Biochemist: What surface does the binder cover on this target, a VgrG/Pvc8 family contractile injection system protein from Aeromonas salmonicida?

Structural biologist: Mostly beta strands, with a hydrophobic patch flanked by charged side chains. The structures and outcomes are all predictions, with no measured affinities behind them.

Biochemist: The target sequence is: MAQSTGLQFTVKVGALADSTFVVASFKLEEGLNRPFNLKLEVASHQPDIDFGAVLDQPCELLVWYNGELQRRVCGVVSEFAQGDSGFRRTRYSLEVKPALWRLSLRQ

The starting antibody Fv is: VH: QVQLVQSGAEVKKPGSSVKVSCKASGGSLRNHLISWVRQAPGQGLEWMGGIVLIFGIRNYAQKFQGRVTITADESTSTAYMELSSLRSEDTAVYYCARDLSSHLGVFGIWGQGTMVTVSS VL: DIQMTQSPSTLSASVGDRVTITCRASRDNVIYGAWYQQKPGKAPKLLIYLADTLQSGVPSRFSGSGSGTEFTLTISSLQPDDFATYYCQQNDGSYGVTFGGGTKVEIK

Modelled complex:
Amino acid sequence: MAQSTGLQFTVKVGALADSTFVVASFKLEEGLNRPFNLKLEVASHQPDIDFGAVLDQPCELLVWYNGELQRRVCGVVSEFAQGDSGFRRTRYSLEVKPALWRLSLRQ
Amino acid sequence: QVQLVQSGAEVKKPGSSVKVSCKASGGSLRNHLISWVRQAPGQGLEWMGGIVLIFGIRNYAQKFQGRVTITADESTSTAYMELSSLRSEDTAVYYCARDLSSHLGVFGIWGQGTMVTVSS
Amino acid sequence: DIQMTQSPSTLSASVGDRVTITCRASRDNVIYGAWYQQKPGKAPKLLIYLADTLQSGVPSRFSGSGSGTEFTLTISSLQPDDFATYYCQQNDGSYGVTFGGGTKVEIK
């Protein structure tokens, strides 16, 4: 549960628990005639998260203000990478694209 | 390389307002938290608030709610902080800061600071 | 809101000393810990973020660590350039930001 009285970012990935990842940074690229691309840097107390639990899974970046949802960016994970490990945490990178992106790959 | 250049020093009377600008060069502000942090003489750092441009969301520290307005103009890559109803204890150096590579609330790039002196 | 307690407020040390500065937050959110160095008349400079990640261009004698509600900055062998004031910073995953009160590192 979000306890913040200000701006907060959270992320949900597939069937993983909502507490699995915390957002460290994001970059959202949008264009009128381009599908969006969302790059996320996240951290987790779980090392060695299964790539199959993340790749091609639904992903939502949620933007909260005073506990109320302000915006949602929804897509599918197109890239997932494990980074370095520190104090009981591991860094990961995700790239998230619109769900329709999958259809363009099969054509 | 991204640089933040702030407007010059100001001397203000109690009860007035000040508006400080912060212009970015060499980079975008769009995907970043742009914050204002002040420091009274001999004192520590105090976060005042910030804006996340891409979402148009402003977050103000409770102490300054109602007195501070943070805005930005993406076309000129300039952020602004306006503090109203100035008092002598508002005398401080005011810094703008941008987060590090869209890292939320981690300030990798700082402006040079703007001294604001409030005196009668 | 996160309450931050930074200690010590002043630290006297000699060149070559190992220096440790500590911050304690009111909530367990050490993963967002950051450290800044500031010299008189200058803007703060980021040293460490995400508790233990060294910012580019920062000497390797600086390191960060943390556990629970407490995180630390360590300078393994103090150099003349390191006499400055240090601030910790943390948030709880929101854009709300809290700085510690600062630690002035002085020549013994």
């Amino acid at each position: 549960m979000a306890q913040s009285t200000g701006l907060q970012f959270t992320v949900k990935v597939g069937a993983l628990a909502d507490s699995t990842f915390v957002v460290a940074s994001f970059k959202l690229e949008e264009g009128l005639n381009r599908p969006f691309n969302l790059k996320l840097e996240v951290a987790s107390h779980q090392p060695d998260i299964d790539f199959g639990a993340v790749l091609d899974q639904p992903c939502e970046l949620l933007v909260w203000y005073n506990g109320e949802l302000q915006r949602r960016v929804c897509g599918v994970v197109s890239e997932f990478a494990q980074g370095d490990s520190g104090f009981r945490r591991t860094r990961y990178s995700l790239e998230v694209k619109p769900a329709l992106w999958r259809l363009s790959l099969r054509q | 390389q991204v640089q933040l250049v702030q407007s010059g020093a100001e001397v203000k009377k109690p009860g007035s307002s000040v508006k400080v600008s912060c212009k970015a060069s060499g980079g975008s502000l769009r995907n970043h938290l742009i914050s204002w942090v002040r420091q009274a003489p001999g004192q520590g750092l105090e976060w005042m608030g910030g804006i996340v441009l891409i979402f148009g969301i402003r977050n103000y520290a409770q102490k300054f709610q109602g007195r501070v307005t943070i805005t930005a103009d993406e076309s000129t890559s300039t952020a602004y902080m306006e503090l109203s109803s100035l008092r002598s204890e508002d005398t401080a150096v005011y810094y703008c800061a941008r987060d590090l590579s869209s890292h939320l609330g981690v300030f990798g790039i700082w402006g040079q600071g703007t001294m604001v002196t409030v005196s009668s | 809101d996160i309450q931050m307690t930074q200690s010590p407020s002043t630290l006297s040390a000699s060149v070559g000393d190992r220096v440790t500065i500590t911050c304690r937050a009111s909530r367990d959110n050490v993963i967002y810990g950051a450290w800044y160095q500031q010299k008189p008349g200058k803007a703060p400079k980021l040293l460490i973020y995400l508790a233990d990640t060294l910012q580019s261009g920062v000497p390797s004698r600086f390191s960060g660590s943390g556990s629970g509600t407490e995180f630390t900055l360590t300078i393994s062998s103090l150099q003349p350039d390191d006499f400055a004031t240090y601030y910790c910073q943390q948030n709880d995953g929101s854009y709300g930001v809290t700085f510690g009160g600062g630690t002035k590192v002085e020549i013994k």

Numbering is sequential along each chain. H: and L: mark the heavy and light chains, and unprefixed residues are the target's. The first trial puts tyrosine in place of both H:Arg58 and H:His103. What do those touch?

Structural biologist: H:Arg58 grazes Tyr65, and H:His103 rests on Ser25. Computed binding is about level with the starting design, which remains our template. Both tyrosines only brush the target, so their rings probably add little.

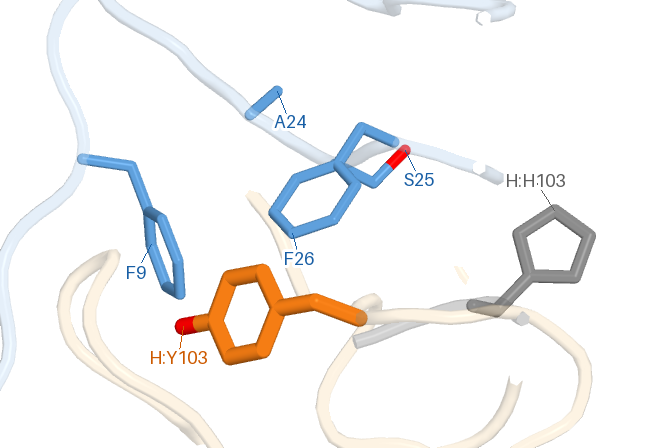
Tyrosine in place of H:His103 near Ala24 and Ser25, with old side chains gray, new ones orange and target residues blue. Dashes in these pictures mark polar contacts in a single prediction; the description keeps to bonds found in a majority of the models.

Biochemist: How about serine in place of H:Asn31, with asparagine in place of H:Arg58 and L:Tyr32?

Structural biologist: H:Asn31 lies against Lys27 and Leu28, hydrogen-bonding to the Leu28 backbone. L:Tyr32 touches Val22 and bonds to the Val23 backbone. The set is predicted to be harmless, but no improvement. Serine preserves the Leu28 bond, while L:Asn32 loses steady contact, suggesting that the tyrosine is dispensable here.

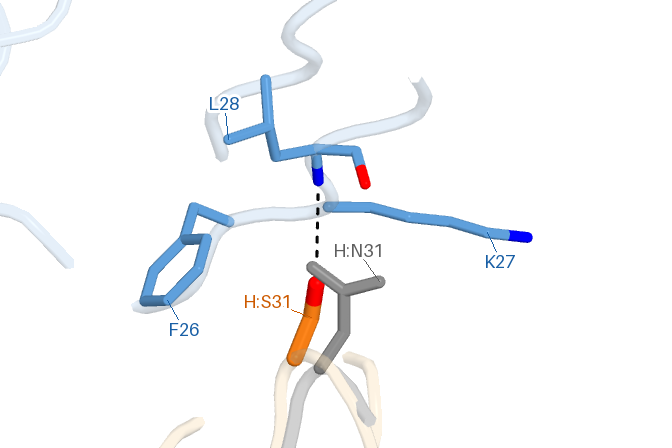
Serine in place of H:Asn31, beside Phe26, Lys27 and Leu28.

Biochemist: And tyrosine in place of L:Leu50, asparagine in place of L:Ser94 and glycine in place of L:Tyr95?

Structural biologist: L:Leu50 meets Ala24, Arg89 and Arg91, L:Ser94 touches Gln8, and L:Tyr95 packs against Leu7 and pairs with its backbone. Computed binding hardly moves. The asparagine bonds to the Phe9 backbone, perhaps offsetting what the other two give up.

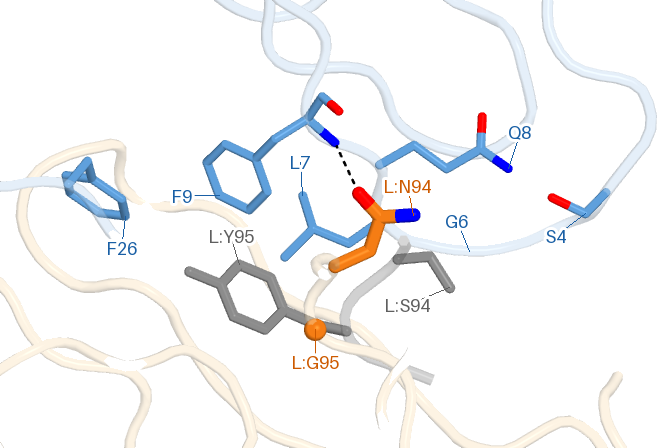
Asparagine in place of L:Ser94 and glycine in place of L:Tyr95, near Leu7, Gln8 and Phe9.

Biochemist: What about leucine in place of H:Ser102, glutamate in place of H:Leu104 and methionine in place of L:Tyr95?

Structural biologist: In heavy CDR3, H:Ser102 bonds to the Phe26 backbone, while H:Leu104 sits against Phe9 and Phe26 and pairs backbones with Ala24. L:Tyr95 holds Leu7. This trial is computed to be unfavorable, and no reliable pose emerges. Burying a charge against two phenylalanines is a plausible cause, though it isn't isolated.

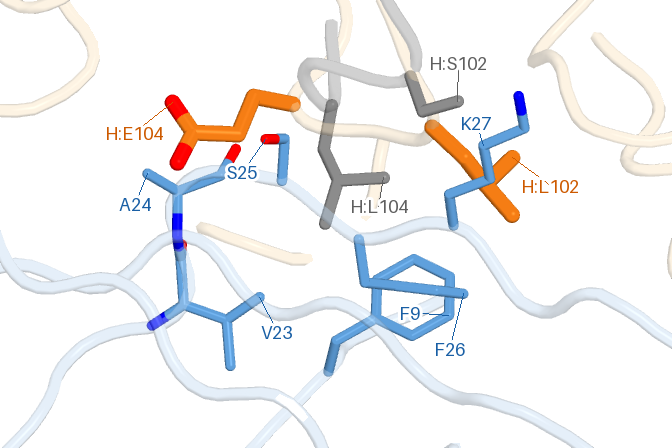
Leucine in place of H:Ser102 and glutamate in place of H:Leu104, near Phe9, Ala24 and Phe26.

Biochemist: Suppose we take tyrosine in place of H:Asn31 and isoleucine in place of L:Leu50.

Structural biologist: The old residues engage Lys27 and Leu28, and Ala24, Arg89 and Arg91, respectively. The variant is expected to be a weaker binder. Its placement is too uncertain to read contacts from, but a large ring may not fit where asparagine and serine do.

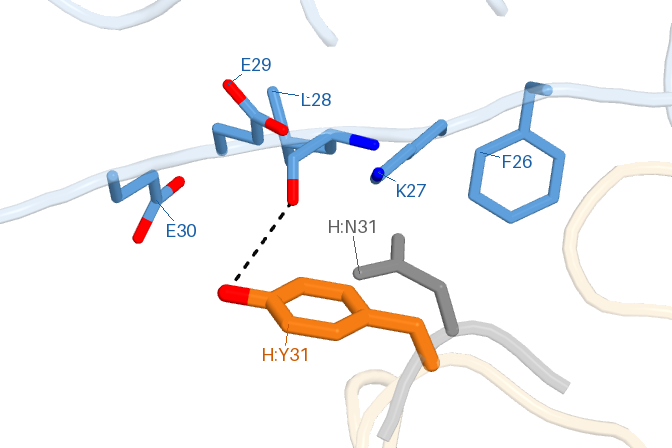
Tyrosine in place of H:Asn31, beside the stretch from Phe26 to Glu30.

Biochemist: What does glutamate in place of H:His103 do?

Structural biologist: The histidine leans on Ser25. Computed binding goes up, and this becomes the template. H:Glu103 forms a salt bridge with Arg91, and the H:Ser102 backbone bonds to that arginine too. Tyrosine brought no evident gain here, so the complementary charge is the likely reason.

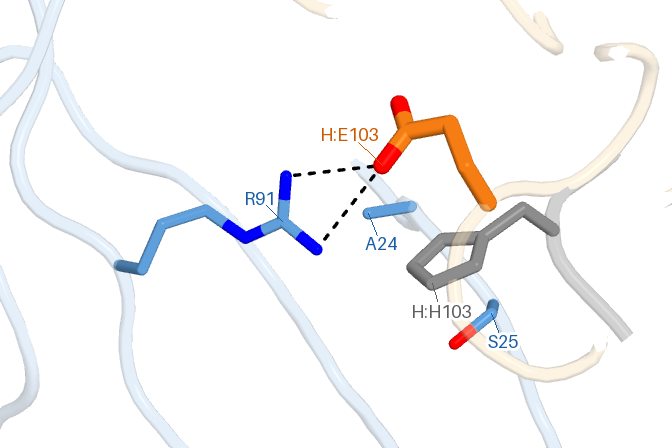
Glutamate in place of H:His103, with Ala24, Ser25 and Arg91.

Biochemist: Then aspartate in place of both H:Asn31 and L:Asn29?

Structural biologist: H:Asn31 still bonds to the Leu28 backbone, and L:Asn29 has no stable partner. The pair is predicted to impair binding. H:Asp31 keeps that bond and L:Asp29 stays unengaged, so the contacts don't explain the loss. Stripping water from a carboxylate at the interface may be costly.

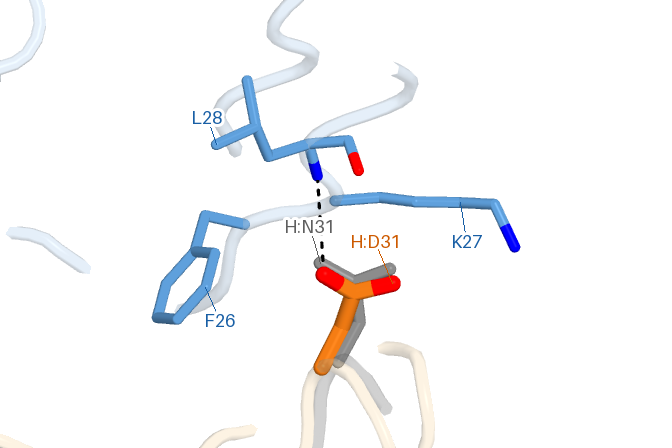
Aspartate in place of H:Asn31, beside Phe26, Lys27 and Leu28.

Biochemist: Consider isoleucine in place of H:Leu33, phenylalanine in place of H:Leu104 and asparagine in place of L:Ser94.

Structural biologist: H:Leu33 makes no lasting contact, H:Leu104 covers Phe9, Ser25 and Phe26, and L:Ser94 skims Leu7 and Gln8. This is expected to be a much stronger binder, and all three substitutions enter the template. H:Ile33 reaches Phe9, H:Phe104 keeps the leucine's partners, and L:Asn94 pairs backbones with Leu7. Fuller packing of the aromatic patch could explain it, but the credit can't be divided.

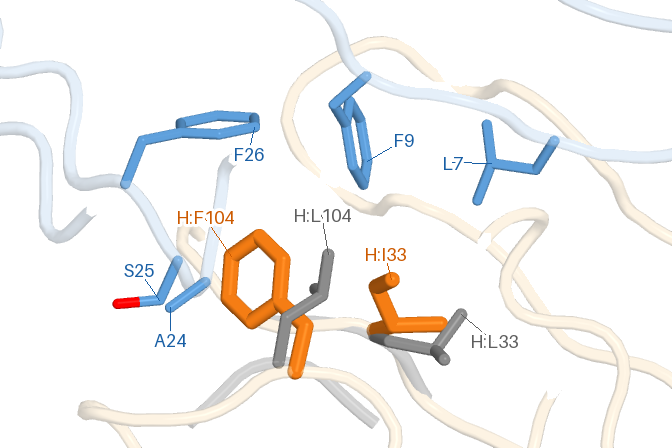
Phenylalanine in place of H:Leu104 and isoleucine in place of H:Leu33, near Leu7, Phe9 and Phe26.

Biochemist: How does aspartate in place of H:Arg30 fare, with methionine in place of H:Ile57?

Structural biologist: H:Arg30 makes a salt bridge with Glu30, and H:Ile57 nestles against Val63, Tyr65 and Gln70. Computed binding goes down sharply. Methionine keeps those neighbors and adds Leu7, but the salt bridge disappears, as do H:Ile33's contact with Phe9 and L:Asn94's bond to Leu7. I suspect the charge reversal facing Glu30.

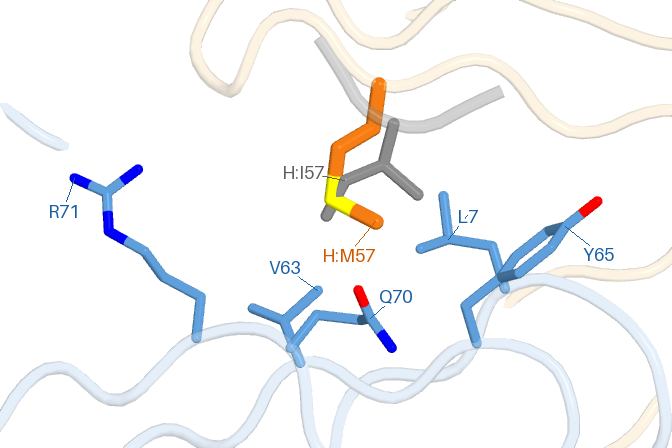
Methionine in place of H:Ile57, among Leu7, Val63, Tyr65 and Gln70.

Biochemist: And tyrosine in place of H:Arg30, leucine in place of H:Ile57 and isoleucine in place of L:Val30?

Structural biologist: The heavy-chain residues have the partners just described, and L:Val30 grazes Arg89. The combination is predicted to be very harmful. Tyrosine only skims Glu30, leucine lets go of Val63 and Tyr65, and L:Ile30 meets His45. Losing the salt bridge could explain both trials, but both also replace H:Ile57.

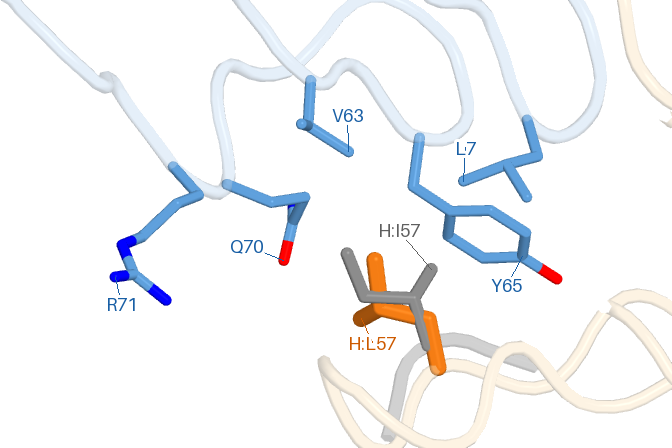
Leucine in place of H:Ile57, with Leu7, Val63, Tyr65 and Gln70.

Biochemist: What about leucine in place of both H:Ile33 and L:Val30?

Structural biologist: H:Ile33 touches Phe9, while L:Val30 is just within reach of Arg89. These are computed to be strongly unfavorable. L:Leu30 gains Val22, His45 and Arg89, yet H:Leu33 disengages, and H:Val52, L:Asn94 and L:Tyr95 lose interactions with Leu7. Isoleucine's branching may suit position 33, or the larger light-chain residue may shift the binder.

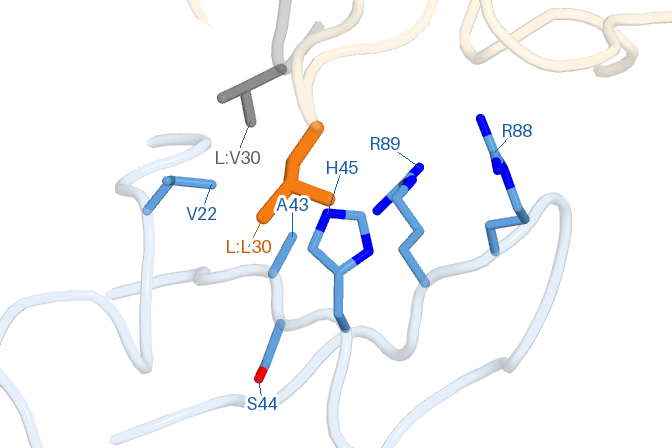
Leucine in place of L:Val30, near Val22, His45 and Arg89.

Biochemist: Take leucine in place of both H:Val52 and L:Gly96.

Structural biologist: H:Val52 contacts Leu7, and the glycine holds nothing steadily. The pair is predicted to improve binding and joins the template. H:Leu52 spans Leu7 and Phe9, H:Ile33 trades Phe9 for Leu7, and L:Leu96 lies on Thr5 and Gly6. Both leucines plausibly bury more surface.

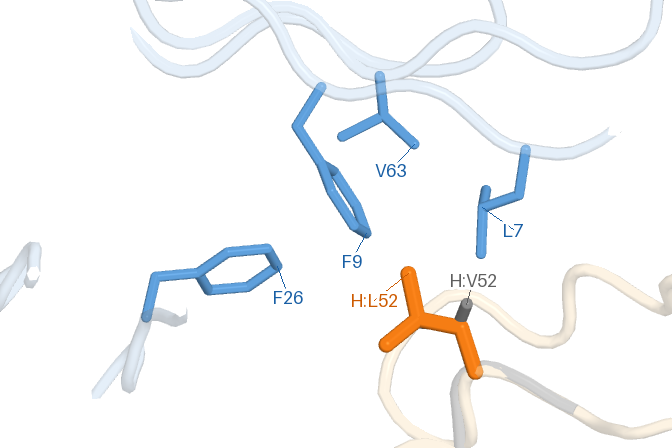
Leucine in place of H:Val52, near Leu7, Phe9, Phe26 and Val63.

Biochemist: What happens with alanine in place of H:Ile33, isoleucine in place of H:Phe104 and leucine in place of L:Ile31?

Structural biologist: H:Ile33 now rests on Leu7, H:Phe104 on Phe9, Ser25 and Phe26, and L:Ile31 on Phe87 and Arg89. Computed binding goes down a long way. Alanine loses contact and L:Leu31 merely brushes Arg89. H:Ile104 keeps the same neighbors with less bulk, so looser packing seems likely.

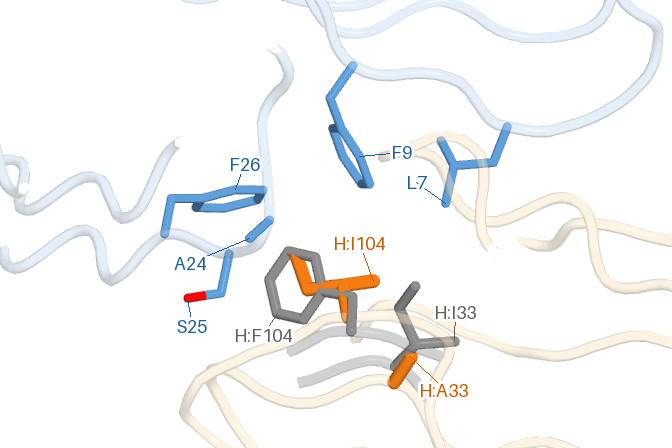
Isoleucine in place of H:Phe104 and alanine in place of H:Ile33, near Leu7, Phe9 and Phe26.

Biochemist: How about proline in place of H:Glu103, arginine in place of H:Phe104 and threonine in place of L:Asn91?

Structural biologist: H:Glu103 touches Ala24 and pairs with Arg91, H:Phe104 occupies the aromatic patch, and L:Asn91 has no regular target contact. The variant is expected to be a far weaker binder, with no trustworthy pose. Proline can't form the salt bridge, and arginine brings charge to a hydrophobic site. Either could be responsible.

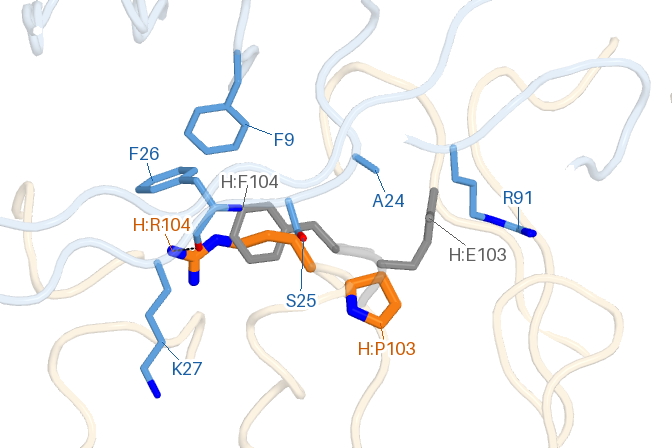
Proline in place of H:Glu103 and arginine in place of H:Phe104, near Phe9, Phe26 and Arg91.

Biochemist: And serine in place of H:Asn59 with valine in place of H:Phe104?

Structural biologist: H:Asn59 lies against Tyr65, and H:Phe104 against Phe9, Ser25 and Phe26. This is predicted to impair binding severely. Both replacements keep those partners, although hydrogen bonds elsewhere to Thr5, Tyr65 and Arg91 vanish. Valine, like isoleucine, probably underfills the phenylalanine's space.

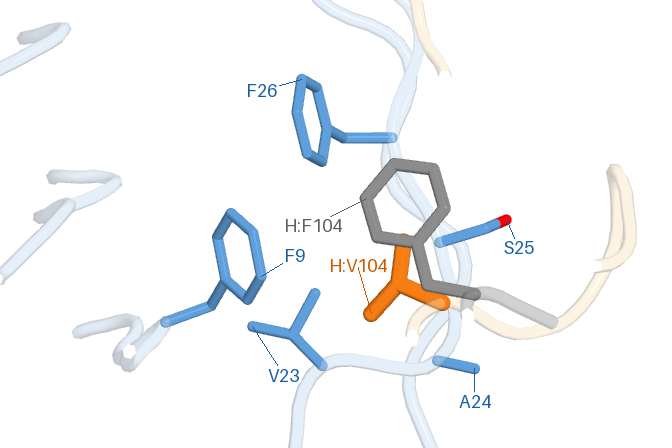
Valine in place of H:Phe104, near Phe9, Ala24, Ser25 and Phe26.

Biochemist: Which design comes out best overall?

Structural biologist: The template carrying H:Ile33, H:Leu52, H:Glu103, H:Phe104, L:Asn94 and L:Leu96. It is expected to be a much stronger binder than the start, and its interface is modelled with confidence.

Its sequence is: VH: QVQLVQSGAEVKKPGSSVKVSCKASGGSLRNHIISWVRQAPGQGLEWMGGILLIFGIRNYAQKFQGRVTITADESTSTAYMELSSLRSEDTAVYYCARDLSSEFGVFGIWGQGTMVTVSS VL: DIQMTQSPSTLSASVGDRVTITCRASRDNVIYGAWYQQKPGKAPKLLIYLADTLQSGVPSRFSGSGSGTEFTLTISSLQPDDFATYYCQQNDGNYLVTFGGGTKVEIK

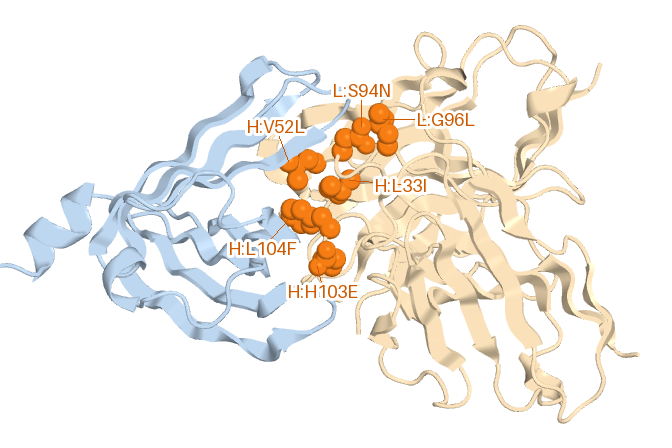
The final complex, with the target pale blue, the binder pale orange and side chains that differ from the start as orange spheres.

Biochemist: So what does this target want from a binder?

Structural biologist: The predictions favor hydrophobic cover over Leu7, Phe9, Phe26 and Leu28, supplied by H:Ile33, H:Leu52, H:Phe104 and the untouched H:Ile54 and H:Phe55. H:Ile57 extends it toward Tyr65, and L:Leu96 toward Thr5. They also favor complementary charges at the edges: H:Glu103 for Arg91, the only substitution tested alone, and H:Arg30 for Glu30. A small, neutral polar residue at H:31 suits the Leu28 backbone, while H:Phe104 and L:Asn94 pair backbones with Ala24 and Leu7.

They argue against charged or smaller side chains at H:104, leucine or alanine at H:33, tyrosine or aspartate at H:31, enlarging L:Val30, and replacing H:Arg30 and H:Ile57 together. Each warning comes from combined substitutions, so the blame at any one position remains an inference.